# Side-chain swaps in a nanobody against a SnoaL-like protein

The target is a SnoaL-like protein from the Rhizobium/Agrobacterium group.

Target sequence: MAYRQPQNLQVIRPVQVLPETIDDFFTALNDEDLAGVVRGFASDAVINDQMQELSGIEEIIGWAEQDIIGFHVRAAILDTRLRPSGAIVSAKITGDFNAPGLPEPLIMLFYFVLSDNLIDQLIILRSGV

Starting nanobody, numbered sequentially: EVQLLESGGGEVQPGGSLRLSCAASGFTISGYTISWYRQAPGKQREWVSTILRDDDTFYAESVKGRFTISRDNAKNTLYLQMSSLRAEDTAVYYCAKMQPRDKDSPHRFEFYWGQGTLVTVKP

Predicted structure:
Amino acid sequence: MAYRQPQNLQVIRPVQVLPETIDDFFTALNDEDLAGVVRGFASDAVINDQMQELSGIEEIIGWAEQDIIGFHVRAAILDTRLRPSGAIVSAKITGDFNAPGLPEPLIMLFYFVLSDNLIDQLIILRSGV
Amino acid sequence: EVQLLESGGGEVQPGGSLRLSCAASGFTISGYTISWYRQAPGKQREWVSTILRDDDTFYAESVKGRFTISRDNAKNTLYLQMSSLRAEDTAVYYCAKMQPRDKDSPHRFEFYWGQGTLVTVKP
């Protein structure tokens, strides 16, 4: 039984139509708009940022303020794959974080699940792992 | 040294109002996100409200529409205006400021806390 690479190696869609909620999230992130980043989330939303879980608006505020805005994070969207209830977004990430061993460029995958046009779940993972 | 001193608590009848104050020292309140928490007897401390450094506000569902967070930058003081008070609002109220994050403890939110001020809503 032969292993096959995922379909994303065959189809790349550079022109993207993101749900407004997801587009607004990246716009707010790139503008360092703390309230804008938080406002896209459902009140009971969950973020898993590289295996670390944050639950509810209070914890999401802390994450957005310290881990996103506080490090001046920027995301340049490279690819988008729409899903029935969200999207998977690949982005080049830059910021003032100083972690040794990070690849250059740093590519992260953002797995969004939407409910009622709000982010219900967000999983962030490093690409290629 | 960061210090937070709450005041304004007391006894009130159901449906009444109180304004809590949190005098801050050791930092300038206008530059920071600041929160209110409360702890009722026998319960865990729970989040009540947050004002962001850009003055946007967020509220727990249990207090939305009844409580208003604000600050007076000239007095370096945070406020919580509470109205339509209910018995379940009885708690010690704390203001809190997040400490700078330790890079070796990701997603751990440590806070500077005040001493608290007791609010009692009579049954």

All structures and binding effects described here are predicted by computation rather than measured.

## Trial 1: Ile29Val + Asp102Pro + Pro106Asp + His107Glu

In the binder's CDR3 loop, His107 rests against target Asp49 and Gln52 and hydrogen-bonds to Asp67. Binder Pro106 grazes target Gln52, while binder Ile29 and Asp102 make no lasting contact.

The modelled interaction is essentially unchanged, and the starting design remains the current lead. Of the new residues, only Glu107 reaches the target, brushing Gln52. The histidine's contacts appear dispensable in this combination.

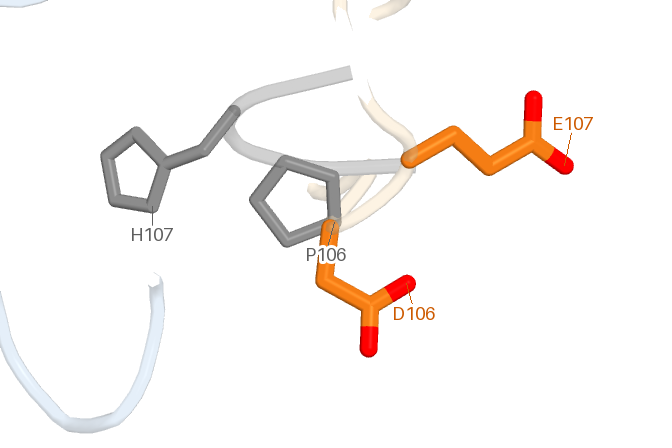
His107Glu and Pro106Asp, with the old binder laid onto the new pose, show old side chains in gray and new in orange, while target residues, blue elsewhere, are too distant to draw. Each close-up shows one of several predicted models, with close polar atoms joined by dashes; the text counts only contacts that most of the models share.

## Trial 2: Met98Phe + Pro100Lys + Pro106Ser + His107Arg

Besides changing Pro106 and His107, this trial replaces CDR3's Met98, which lies against target Gly62 and Gln66, and Pro100, which skims Gln66.

The predicted loss is large, and no reliable pose emerges. A rigid phenyl ring may fit the target helix less well than flexible methionine, but no swap is isolated.

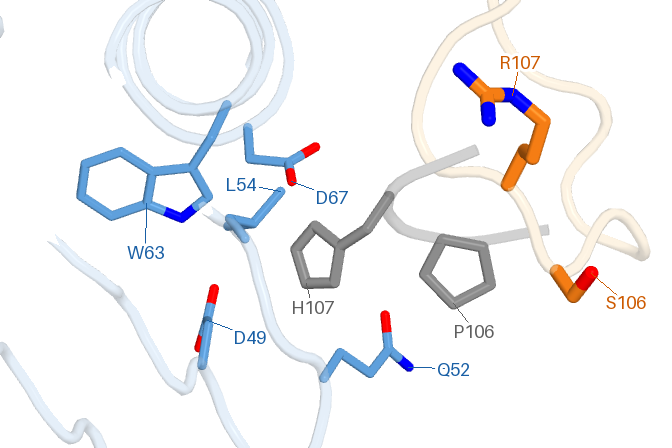
His107Arg and Pro106Ser, laid onto the earlier pose, with target Asp49, Gln52, Leu54, Trp63 and Asp67.

## Trial 3: Ile34Met + Met98Ile + Pro100Lys + His107Gly

The binder's Met98 and Pro100, by target Gln66, and its His107, by target Asp67, change together with CDR1's noncontacting Ile34.

The modelled interface deteriorates. Ile98 only grazes the target helix and Gly107 makes no steady contact, although binder Arg108 gains a salt bridge to target Glu59. Looser packing by the shorter side chains may be responsible.

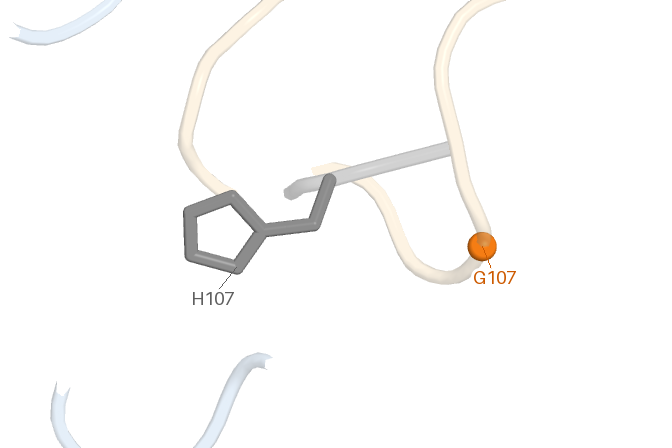
His107Gly, with the old binder laid onto the new pose and no target residue in range.

## Trial 4: Arg101Thr

CDR3's Arg101 forms a salt bridge with target Asp67 and meets Gln66 through packing and a backbone hydrogen bond.

Threonine is predicted to destabilize the complex. It keeps none of these contacts, probably because a short, neutral side chain cannot replace arginine's reach and charge.

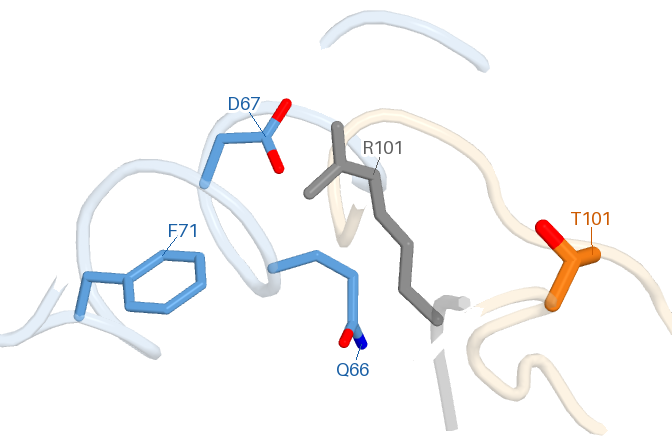
Arg101Thr with target Gln66, Asp67 and Phe71.

## Trial 5: Asp56Met

Asp56, in CDR2, sits against target Ala35.

The modelled interaction gets stronger, and this variant becomes the current lead. Met56 keeps the alanine contact and extends to target Arg39. The benefit may come from added packing or from removing negative charge in a region where binder Asp54 already lies near target Asp33.

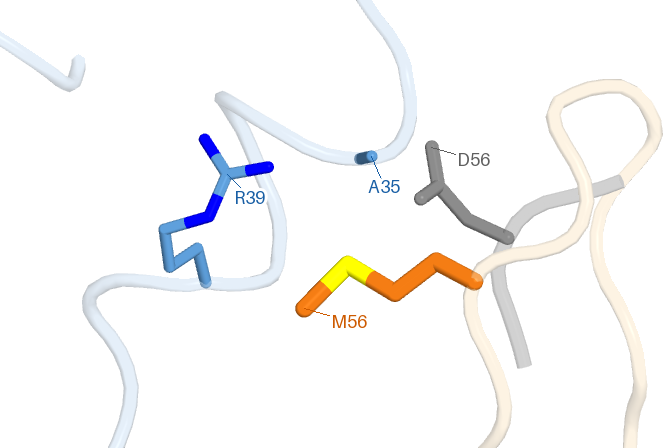
Asp56Met with target Ala35 and Arg39.

## Trial 6: Pro100Lys

In the current lead, the binder's Pro100 has no persistent target contact.

The swap brings a predicted loss. Lys100 merely brushes target Gln66, so contacts explain little. Proline's restricted backbone may help shape CDR3 in this background.

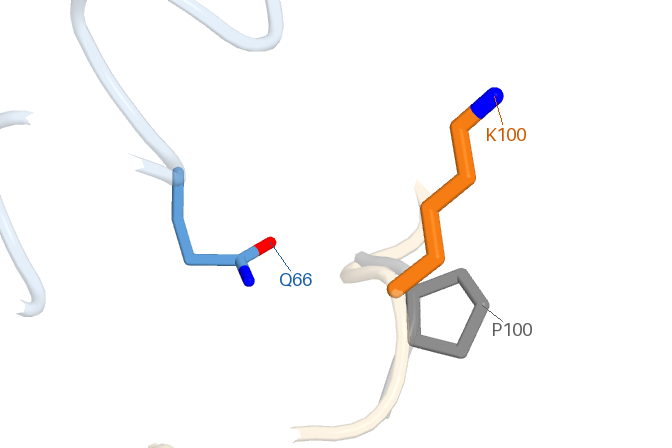
Pro100Lys with target Gln66.

## Trial 7: His107Arg + Glu110Tyr

Neither of these CDR3 residues steadily touches the target in the current lead.

Together the swaps weaken the modelled interaction. Arg107 finds no partner, and Tyr110 only skims target Gln66, leaving the cause unclear.

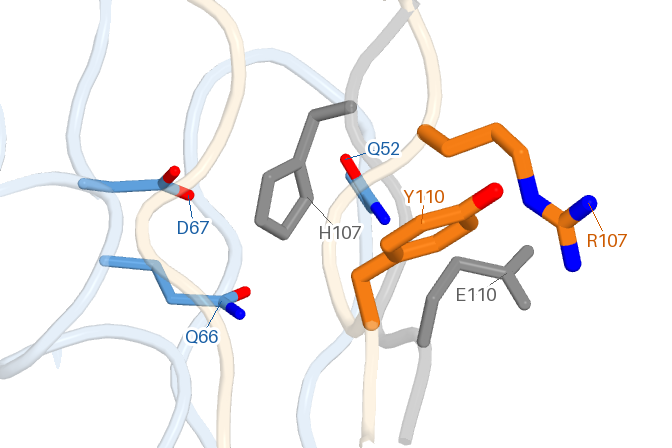
His107Arg and Glu110Tyr with target Gln52, Gln66 and Asp67.

## Trial 8: Glu110Tyr

The binder's noncontacting Glu110 now changes alone.

The modelled interface deteriorates, so this swap could account for the preceding result. Tyr110 again barely reaches target Gln66. Glutamate may contribute indirectly, through loop shape or charge balance.

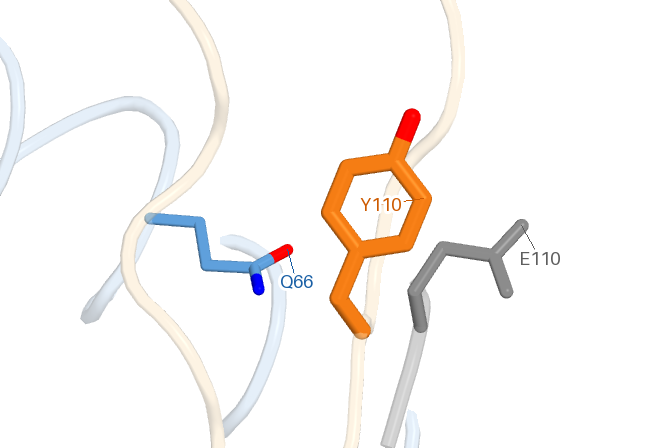
Glu110Tyr with target Gln66.

## Trial 9: Arg53Trp + Asp54Arg + Arg101Tyr + Phe109His

Binder Arg53 and Arg101 form salt bridges with target Glu65 and Asp67, respectively, and binder Asp54 lies near target Asp33. The binder's Phe109 covers target Leu54, Glu59, Gly62 and Trp63.

The set is predicted to destabilize the complex severely, and it yields no dependable pose. Removing two salt bridges while making a packing ring more polar plausibly outweighs any relief of repulsion.

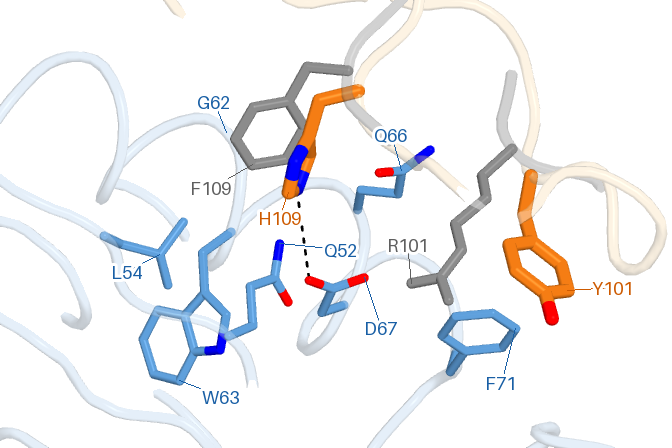
Phe109His and Arg101Tyr with target Gln52, Leu54, Gly62, Trp63, Gln66, Asp67 and Phe71.

## Trial 10: Met56Ser + Pro100Lys + His107Arg + Phe111Asn

Of these four binder residues, only Met56 has steady contacts, with target Ala35 and Arg39.

The result is a predicted gain, and all four swaps enter the current lead. Ser56 hydrogen-bonds to target Arg39, Arg107 leans on target Gln52, Lys100 grazes target Gln66, and Asn111 has no partner. Elsewhere, binder Glu61 meets target Ser43, and binder Arg101 regains its backbone hydrogen bond.

No swap can take sole credit. Since Pro100Lys alone is unfavorable, the others probably offset its cost or alter its setting.

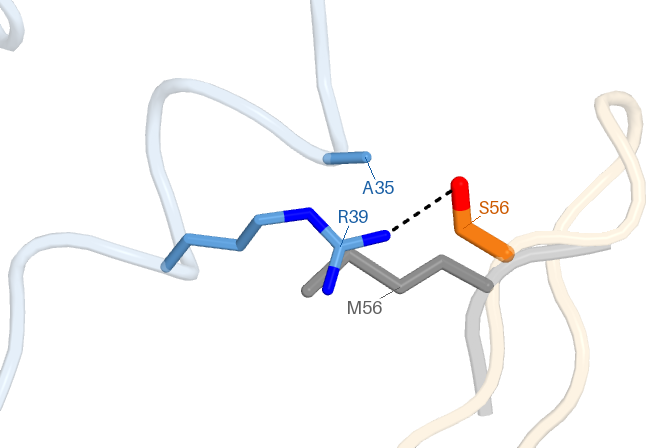
Met56Ser with target Ala35 and Arg39.

## Trial 11: Ser56Asp

Binder Ser56, hydrogen-bonded to target Arg39, reverts to aspartate.

The modelled interaction gets much weaker, even though Asp56 forms a salt bridge with target Arg39 and touches Ala35. Binder Phe58 loses its own contact with that alanine. The bridge may not repay the cost of stripping water from a carboxylate and adding charge near other acids, an inference that also fits Asp56Met.

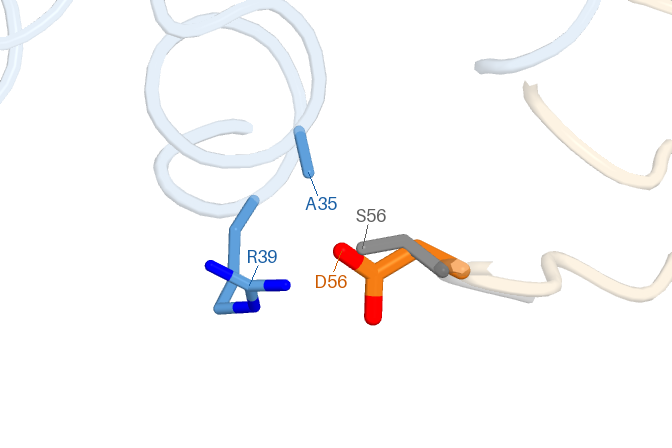
Ser56Asp with target Ala35 and Arg39.

## Trial 12: Ser56Thr + Lys103Pro + Pro106Asn + Arg107Pro

In the binder, Ser56 bonds to target Arg39, Lys103 skims target Phe71 and Asn98, and Arg107 meets target Gln52. Pro106 has no steady partner.

A large predicted loss follows. Thr56 touches target Ala35 but lacks serine's hydrogen bond, and the new CDR3 residues make no lasting contact. The missing bond and the constraints of two new prolines could both contribute.

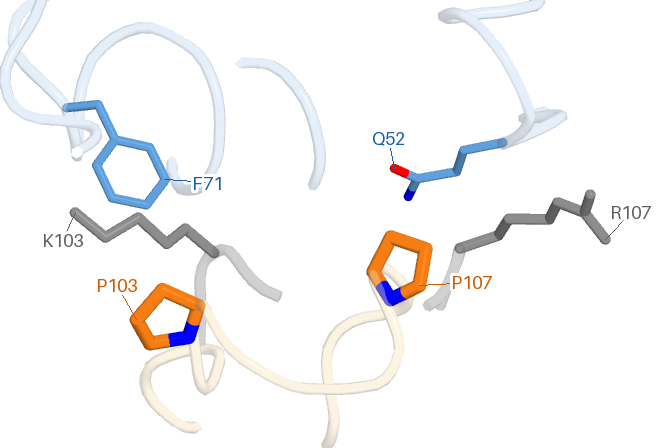
Arg107Pro and Lys103Pro, with the old binder laid onto the new pose, beside target Gln52 and Phe71.

## Trial 13: Ser56Asp + Met98Phe + Lys100Leu + Arg101Lys

Binder Ser56 changes alongside three CDR3 residues that touch target Gln66. Met98 also covers target Gly62, and Arg101 pairs with target Asp67.

The modelled interface deteriorates sharply, with no trustworthy pose to inspect. Ser56Asp could suffice to explain this, so little can be inferred about the other swaps.

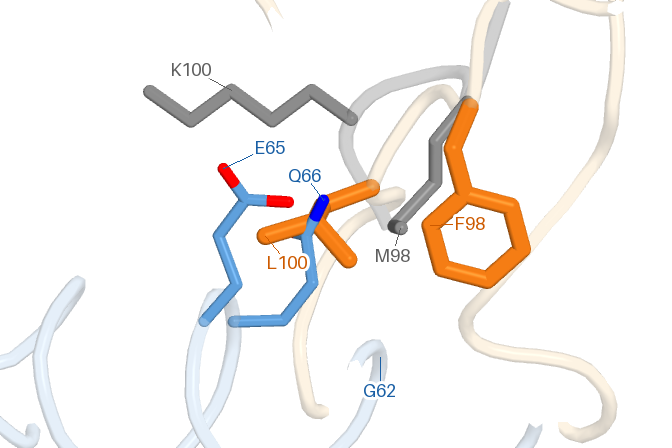
Met98Phe and Lys100Leu, laid onto the earlier pose, with target Gly62, Glu65 and Gln66.

## Trial 14: Ile29Leu + Ile34Met

Neither CDR1 isoleucine is in steady contact with the target.

The pair is predicted to stabilize the complex and joins the current lead. The new residues also stay off the target. Binder Glu61 gains a hydrogen bond to target Ser43, while target Gln66 loses its packing with binder Met98 and its backbone hydrogen bond with binder Arg101. These contacts offer no clear explanation, though internal repacking may adjust the loops.

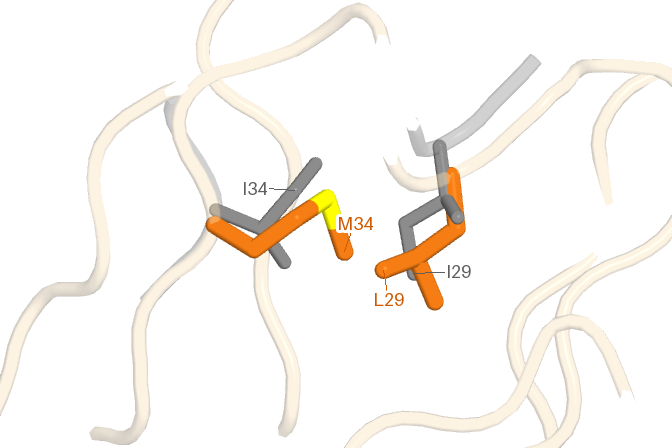
Ile29Leu and Ile34Met, with no target residue near enough to draw.

## Trial 15: Leu52Phe + Arg108Leu

CDR2's Leu52 nestles against target Leu34 and Ala35, while CDR3's Arg108 lies on target Leu54.

The predicted loss is large, and the pose is too uncertain to assign contacts. Phenylalanine may crowd the helix, or losing arginine may reduce attraction to this acidic surface.

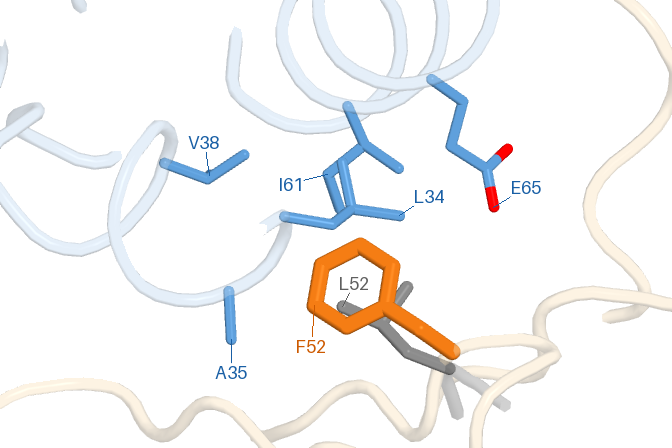
Leu52Phe with target Leu34, Ala35, Val38, Ile61 and Glu65.

## Trial 16: Leu52Pro + Arg53His + Met98Val + Arg108Thr

Binder Leu52 and Arg108, both resting on target leucines, change again. So do binder Arg53, which grazes target Glu65, and Met98, which covers target Gly62 and Glu65.

The modelled interaction becomes far weaker, and the pose shifts. Pro52 retains only target Leu34, His53 still grazes target Glu65, and the binder's Val98 and Thr108 lose contact. Shortening several packing side chains probably spoils the fit.

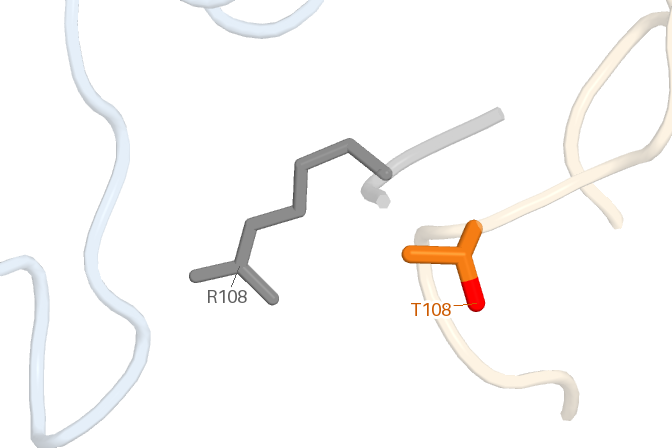
Arg108Thr, with the old binder laid onto the new pose and no target residue in range.

## What the target wants from a binder

The best design comes from trial 14 and carries Ile29Leu + Ile34Met + Asp56Ser + Pro100Lys + His107Arg + Phe111Asn. It shows a large predicted gain over the start, with a confidently modelled interface.

Final sequence: EVQLLESGGGEVQPGGSLRLSCAASGFTLSGYTMSWYRQAPGKQREWVSTILRDDSTFYAESVKGRFTISRDNAKNTLYLQMSSLRAEDTAVYYCAKMQKRDKDSPRRFENYWGQGTLVTVKP

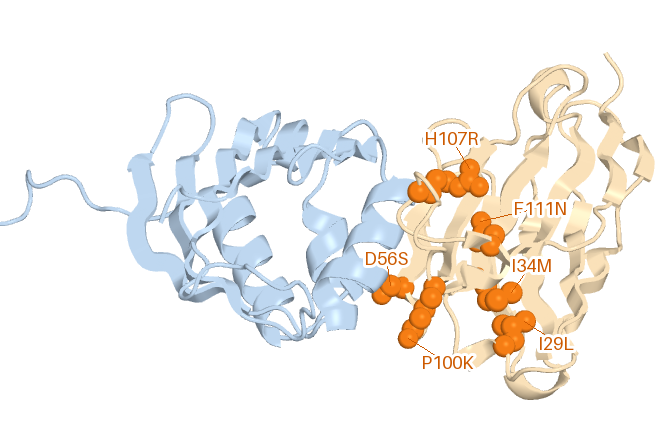
The final complex, with the target pale blue, the binder pale orange and side chains that differ from the start as orange spheres.

The predictions favor nonpolar packing on the target's helices, edged by hydrogen bonds. Binder Trp47, Thr50, Leu52 and Phe58 cover target Leu34, Ala35, Val38, Ile57 and Ile61. Binder Met98 and Phe109 meet target Gly62, and binder Arg108 rests on target Leu54. Binder Thr33, Tyr37 and Glu61 hydrogen-bond to target Glu65, Glu58 and Ser43, respectively. None of these binder positions is varied alone, but every set replacing Leu52, Met98, Arg108 or Phe109 brings a predicted loss.

Single swaps give firmer guidance. The predictions favor keeping the binder's long, cationic Arg101 and its Glu110, although neither is among the final modelled contacts. At binder position 56 they prefer neutral serine or methionine and argue against aspartate, even when it can form a salt bridge. Away from the interface, they favor the binder's hydrophobic Leu29 and Met34 as a pair.